The target is the bacterial large ribosomal subunit protein uL14.

Target sequence: MIQRQSYLNVADNSGAKKVQMIGIPYALRQYVSVGDVVTVTVKEATPNGAAKKGKVYRAVVVRVAKELKRSDGSYIKFDDNAVILLNQYGESLGTRILGPIAREVRNRGFTKIASLAAEVV

Starting minibinder: SPGKPPPAVPAAELRAQLEGTGRRARLLVRKGEVPLERLIEFIEDFIEFLEDALKNDDYEDDREFQRFLRRMLREMRRLLRRVERMAQ

All structures and binding outcomes here are predictions from modeled interfaces, not measurements.

## Trial 1

The first swaps were V9Q, E48W, F49H and D57I. V9 had rested against target V56 and Y57, and F49 against target I22, T41 and V56, while E48 and D57 formed salt bridges with target K43 and K55, respectively.

Predicted binding was much weaker, and the starting design remained the template. The variant could not be placed reliably. It probably lost both hydrophobic burial and charge pairing, though no single swap could be blamed.

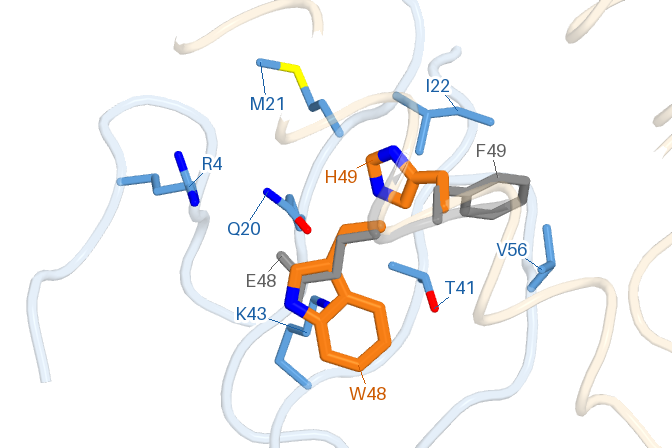
F49H and E48W laid onto the earlier pose near target I22, T41 and K43, with old side chains gray, new ones orange and target residues blue. Dashes in these pictures mark polar contacts in a single prediction; the text counts only contacts that most of the models share.

## Trial 2

E13L, Q17F, L18Q and L28R all fell in helix 1. E13 had paired with target R58, Q17 hydrogen-bonded to target T39, L18 grazed target I22, and binder L28 leaned on target P25.

The set was expected to reduce affinity sharply. No dependable pose emerged, perhaps because polar partners had become greasy and greasy ones polar.

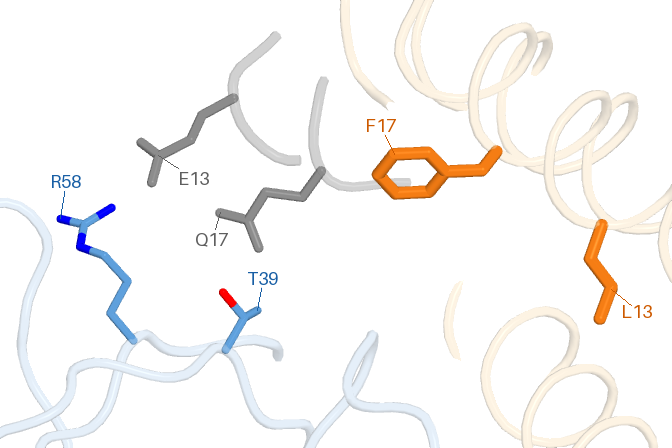
E13L and Q17F overlaid on the earlier pose, with target T39 and R58.

## Trial 3

P7G, A8D, P10R and E13K altered the N-terminal region. P7 and P10 had brushed target Q88 and R58, respectively, A8 lay against target Y57, and E13 bridged to target R58.

These swaps were predicted to destabilize the complex severely. The binding mode became uncertain. New positive charges may have repelled target R58, and losing the prolines may have loosened the loop.

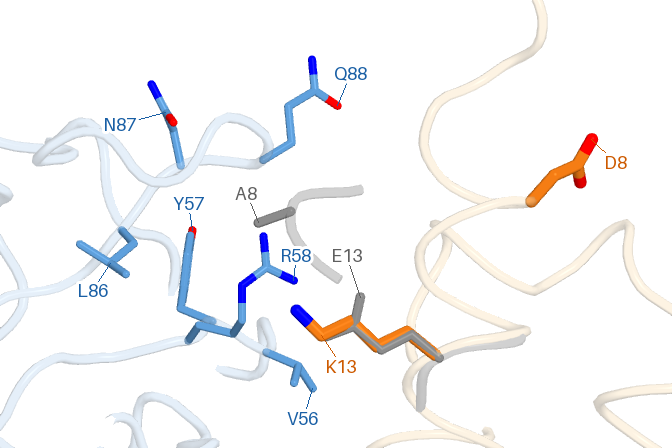
A8D and E13K on the earlier pose, beside target Y57, R58 and Q88.

## Trial 4

V9A shortened the side chain touching target V56 and Y57, and D57E lengthened a partner of target K55.

Modest as they looked, the swaps were predicted to be highly deleterious. With no trustworthy pose, the cause was unclear, but alanine plausibly left a hydrophobic patch underfilled.

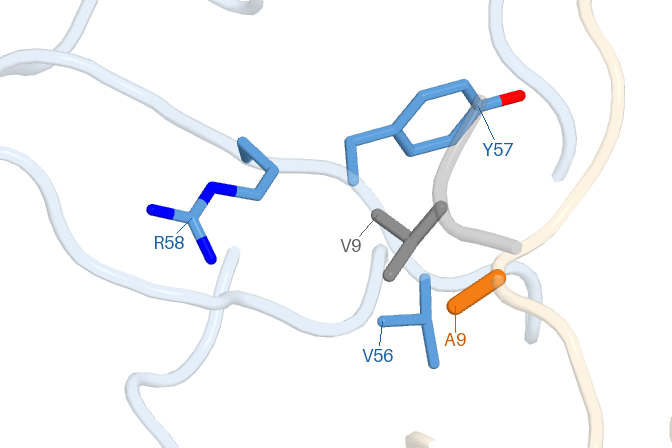
V9A with target V56, Y57 and R58.

## Trial 5

E13H replaced the glutamate paired with target R58, and A53V enlarged a helix 2 residue without lasting target contact.

The pair was predicted to boost binding and became the template. H13 only skimmed target R58, while V53 just reached target T41 and V56. Binder Q17 and T21 settled against target I22, although binder R24 lost its hydrogen bond to target G23 and binder E44 its salt bridge to target R4. Better hydrophobic packing may have outweighed those losses.

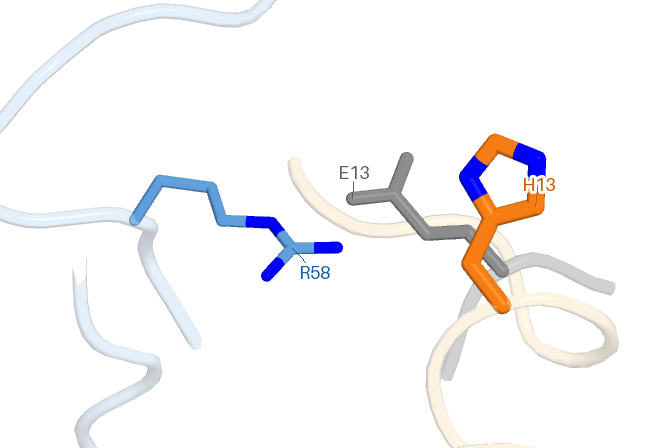
E13H beside target R58.

## Trial 6

Next came E44R, D45Q, F49Q and N56S. E44 now had no regular partner, D45 engaged target R4, S6 and Q20, F49 covered target Q20–I22, V40 and T41, and N56 touched target G54 and K55.

Predicted binding fell far below the template's. Q45 kept only a hydrogen bond to target Q20, Q49 reached just target M21 and I22, S56 retained faint contacts, and R44 found none. Losing aromatic coverage and the salt bridge to target R4 probably both hurt.

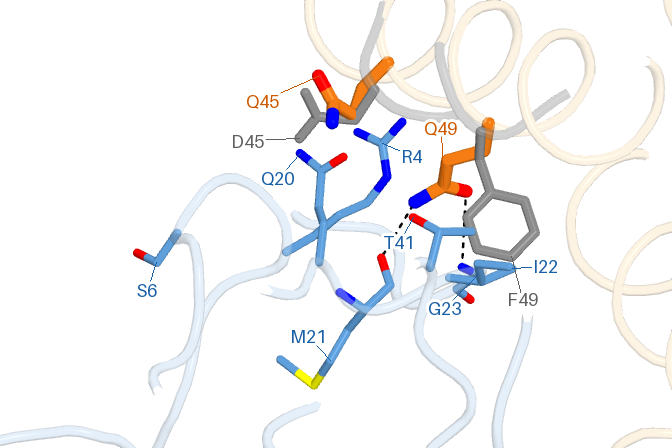
F49Q and D45Q near target R4, S6, Q20 and I22.

## Trial 7

A8L and L28F added bulk where A8 had met target Y57 and binder L28 had lightly touched target P25 and Y26.

The result was predicted to be neutral, so the template stood. L8 reached target Y57 and Q88, and F28 met target L28. These peripheral contacts apparently added little.

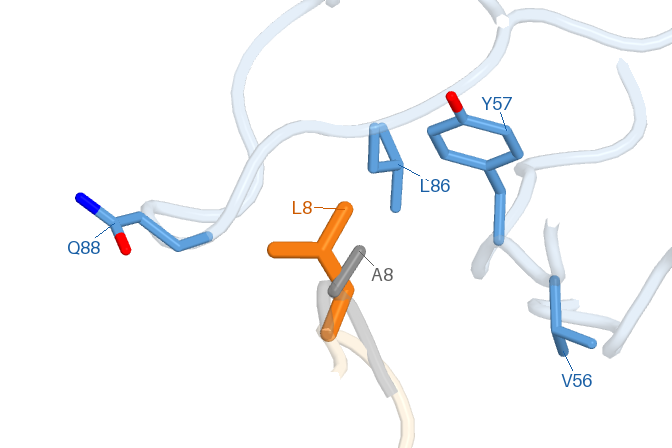
A8L with target Y57 and Q88.

## Trial 8

L54N changed a helix 2 residue with no persistent target contact. N56D charged a loop residue that had hydrogen-bonded to the target G54 backbone and lain along target K55.

Together they were expected to enhance affinity, and both were carried forward. D56 formed a salt bridge with target K55 and a hydrogen bond to the target V56 backbone, and binder Y59 also met that valine. N54 stayed unengaged. The new charge pair was the likeliest explanation, though it was not isolated.

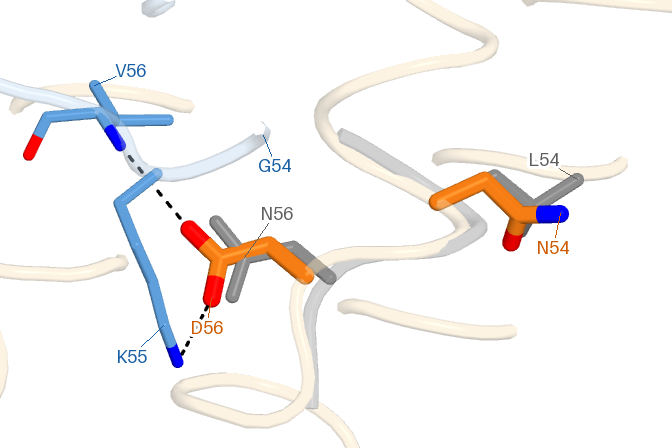
N56D and L54N near target G54, K55 and V56.

## Trial 9

A12E in helix 1 and Q66K in helix 3 replaced residues that had no regular contact with the target.

Predicted binding was essentially unchanged, and neither swap was kept. The new side chains also found no partner, which probably explained the indifference.

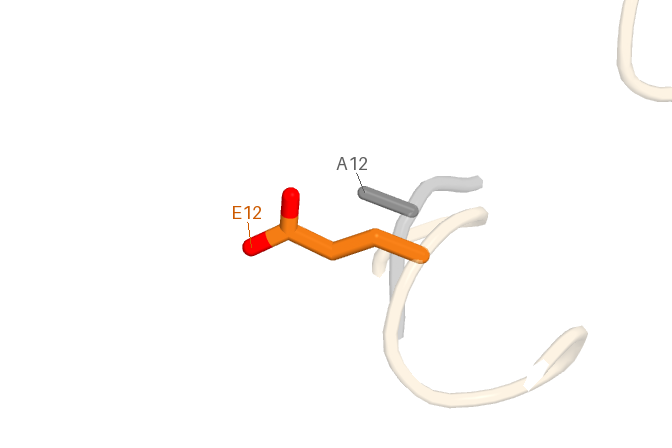
A12E, with no target residue near enough to draw.

## Trial 10

V9A and F49V trimmed the side chains covering target V56 and Y57 and the target patch around I22 and T41, respectively.

This was predicted to diminish binding greatly. A9 made only glancing contacts, and V49 held just target Q20 and I22. Both remained hydrophobic, so lost size and shape seemed to be the problem.

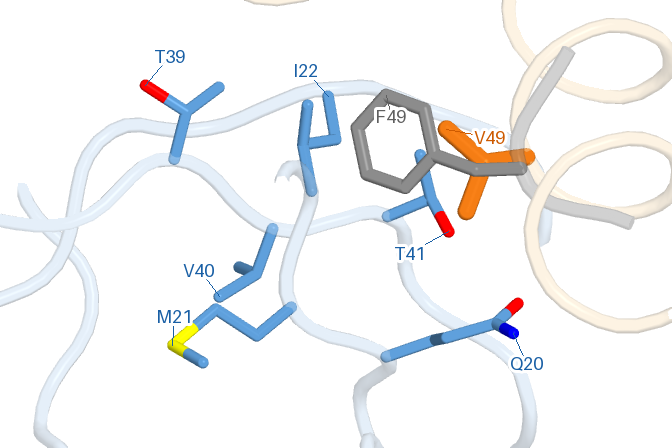
F49V facing target Q20–I22 and T39–T41.

## Trial 11

The swaps were P6Q, F49L, D52Q and D58E. P6 had grazed target Q88, F49 filled its broad patch, D52 engaged target T41 and K43, and D58 paired with target K55.

The complex was predicted to be strongly destabilized, and no convincing pose remained. Leucine may have been a poor stand-in for the flat ring, and glutamine could not preserve the salt bridge to target K43.

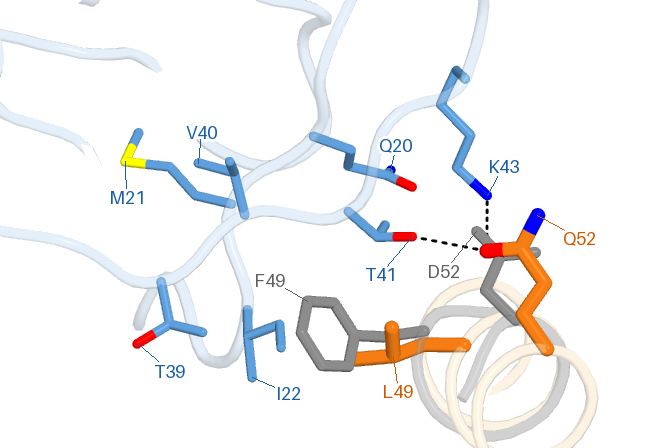
F49L and D52Q near target I22, T41 and K43.

## Trial 12

H13E came with L36P, F46H and Q66K. H13 had by now been hydrogen-bonding to target R58, while the others made no sustained target contact.

The combination was predicted to be beneficial and became the template. E13 restored the salt bridge to target R58, the binder A8 backbone hydrogen-bonded to that arginine, and binder T21 hydrogen-bonded to the target G23 backbone. Some packing was lost elsewhere. Charge pairing may have helped, but P36 and H46, though making no contact, could have acted through the fold. The recovery also hinted that V53 had driven the gain in trial 5.

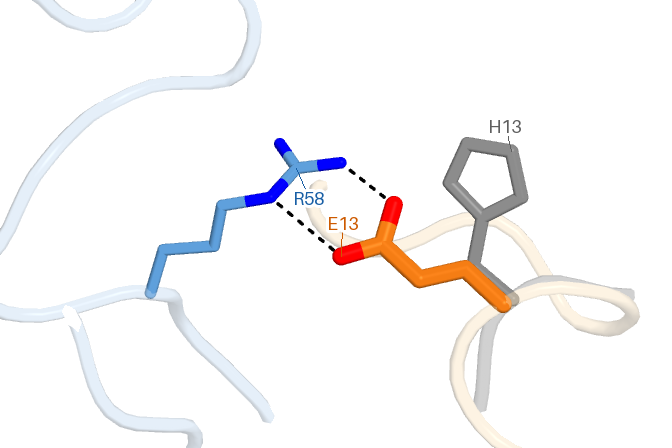
H13E beside target R58.

## Trial 13

V9E, T21E, D45W and D52Q were tried together. V9 had covered target V56 and Y57, T21 met target G23, D45 engaged target R4, S6 and Q20, and D52 held target T41 and K43.

A large drop in affinity was expected. The model offered no reliable placement, plausibly because acids had left basic partners while charge entered a hydrophobic contact.

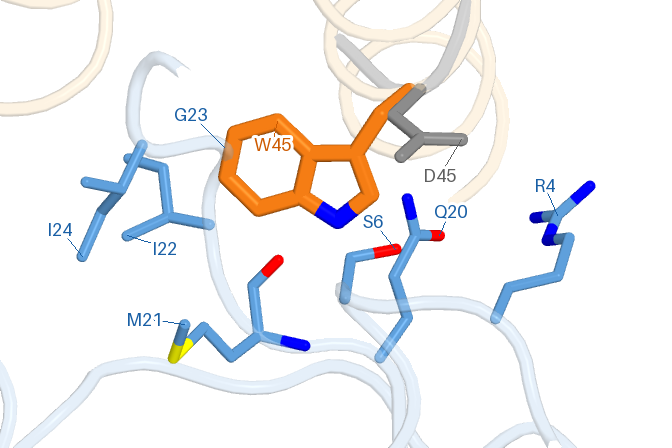
D45W overlaid on the earlier pose near target R4, S6 and Q20.

## Trial 14

L18P changed a helix 1 residue resting on target I22, and R38L a helix 2 residue lying against target Y26.

Predicted binding was far weaker. The pose was unresolved, but proline lacks a backbone amide hydrogen and probably disrupted helix 1.

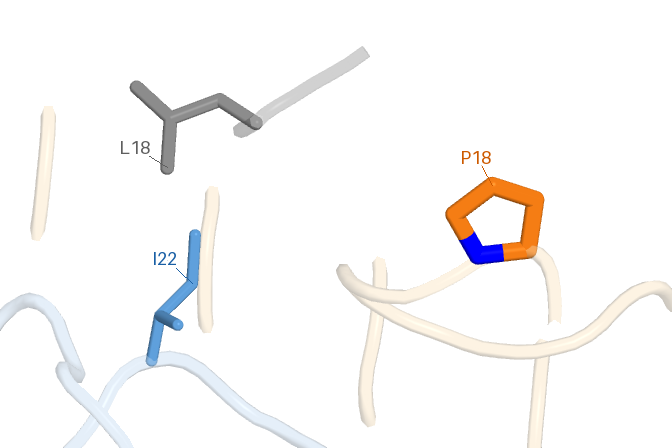
L18P on the earlier pose, beside target I22.

## Trial 15

L18Q made the partner of target I22 polar, and F42L removed the ring spanning target G23, I24 and P25.

The pair was predicted to diminish binding. Q18 scarcely reached target I22, L42 shifted to target Y26, and binder R24 and L28 left target P25. New contacts from binder R38 to target Q5 apparently could not offset the poorer fit along this loop.

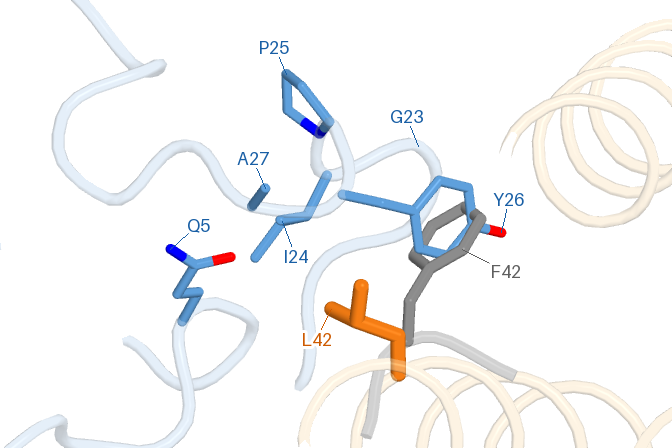
F42L along target G23–Y26.

## Trial 16

P6T replaced the proline against target Q88, and D57E lengthened an acid paired with target K55.

The swaps were predicted to be about neutral and were not kept. T6 only brushed target Q88, and neither E57 nor binder D56 bridged to target K55. Binder D58 may have sufficed there. This tolerance suggested that V9A had caused most of the loss in trial 4.

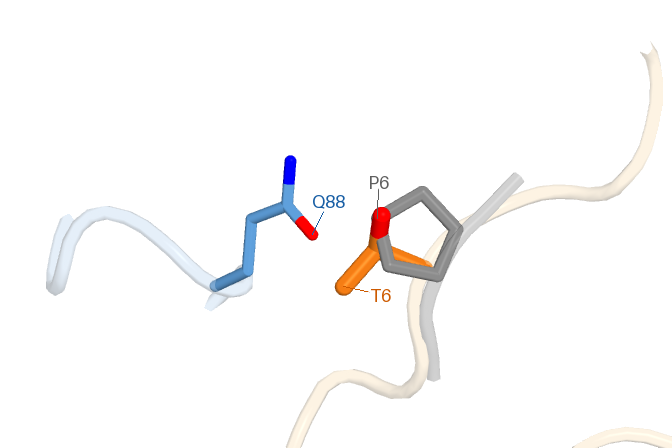
P6T beside target Q88.

## What the target wants

The best design came from trial 12, with predicted binding far stronger than the start's and a confidently modeled interface. It carried L36P, F46H, A53V, L54N, N56D and Q66K.

Final sequence: SPGKPPPAVPAAELRAQLEGTGRRARLLVRKGEVPPERLIEFIEDHIEFLEDVNKDDDYEDDREFKRFLRRMLREMRRLLRRVERMAQ

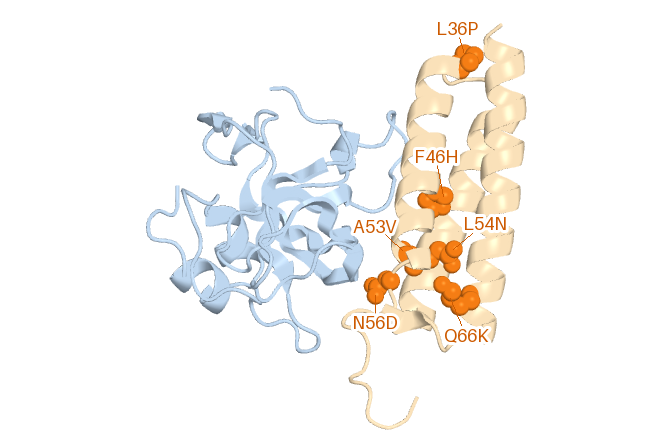
The final complex, target pale blue and binder pale orange, with side chains differing from the start as orange spheres.

The predictions favored a hydrophobic center: binder F49 across target Q20–I22 and T39–T41, binder V9 against target V56 and Y57, binder L18 on target I22, and binder F42 along target G23–P25. Every variant altering one of these fared worse, although always with other swaps present.

Around that center, they favored acids facing the target's basic residues: binder D45 and E48 for R4, E48 and D52 for K43, D56 and D58 for K55, and E13 for R58, where histidine was also tolerated. Binder positions 6, 8, 28 and 57 seemed more forgiving. The models argued against shrinking the central hydrophobes or making them polar, removing the helix 2 acids that engage the target, and putting proline in the middle of helix 1.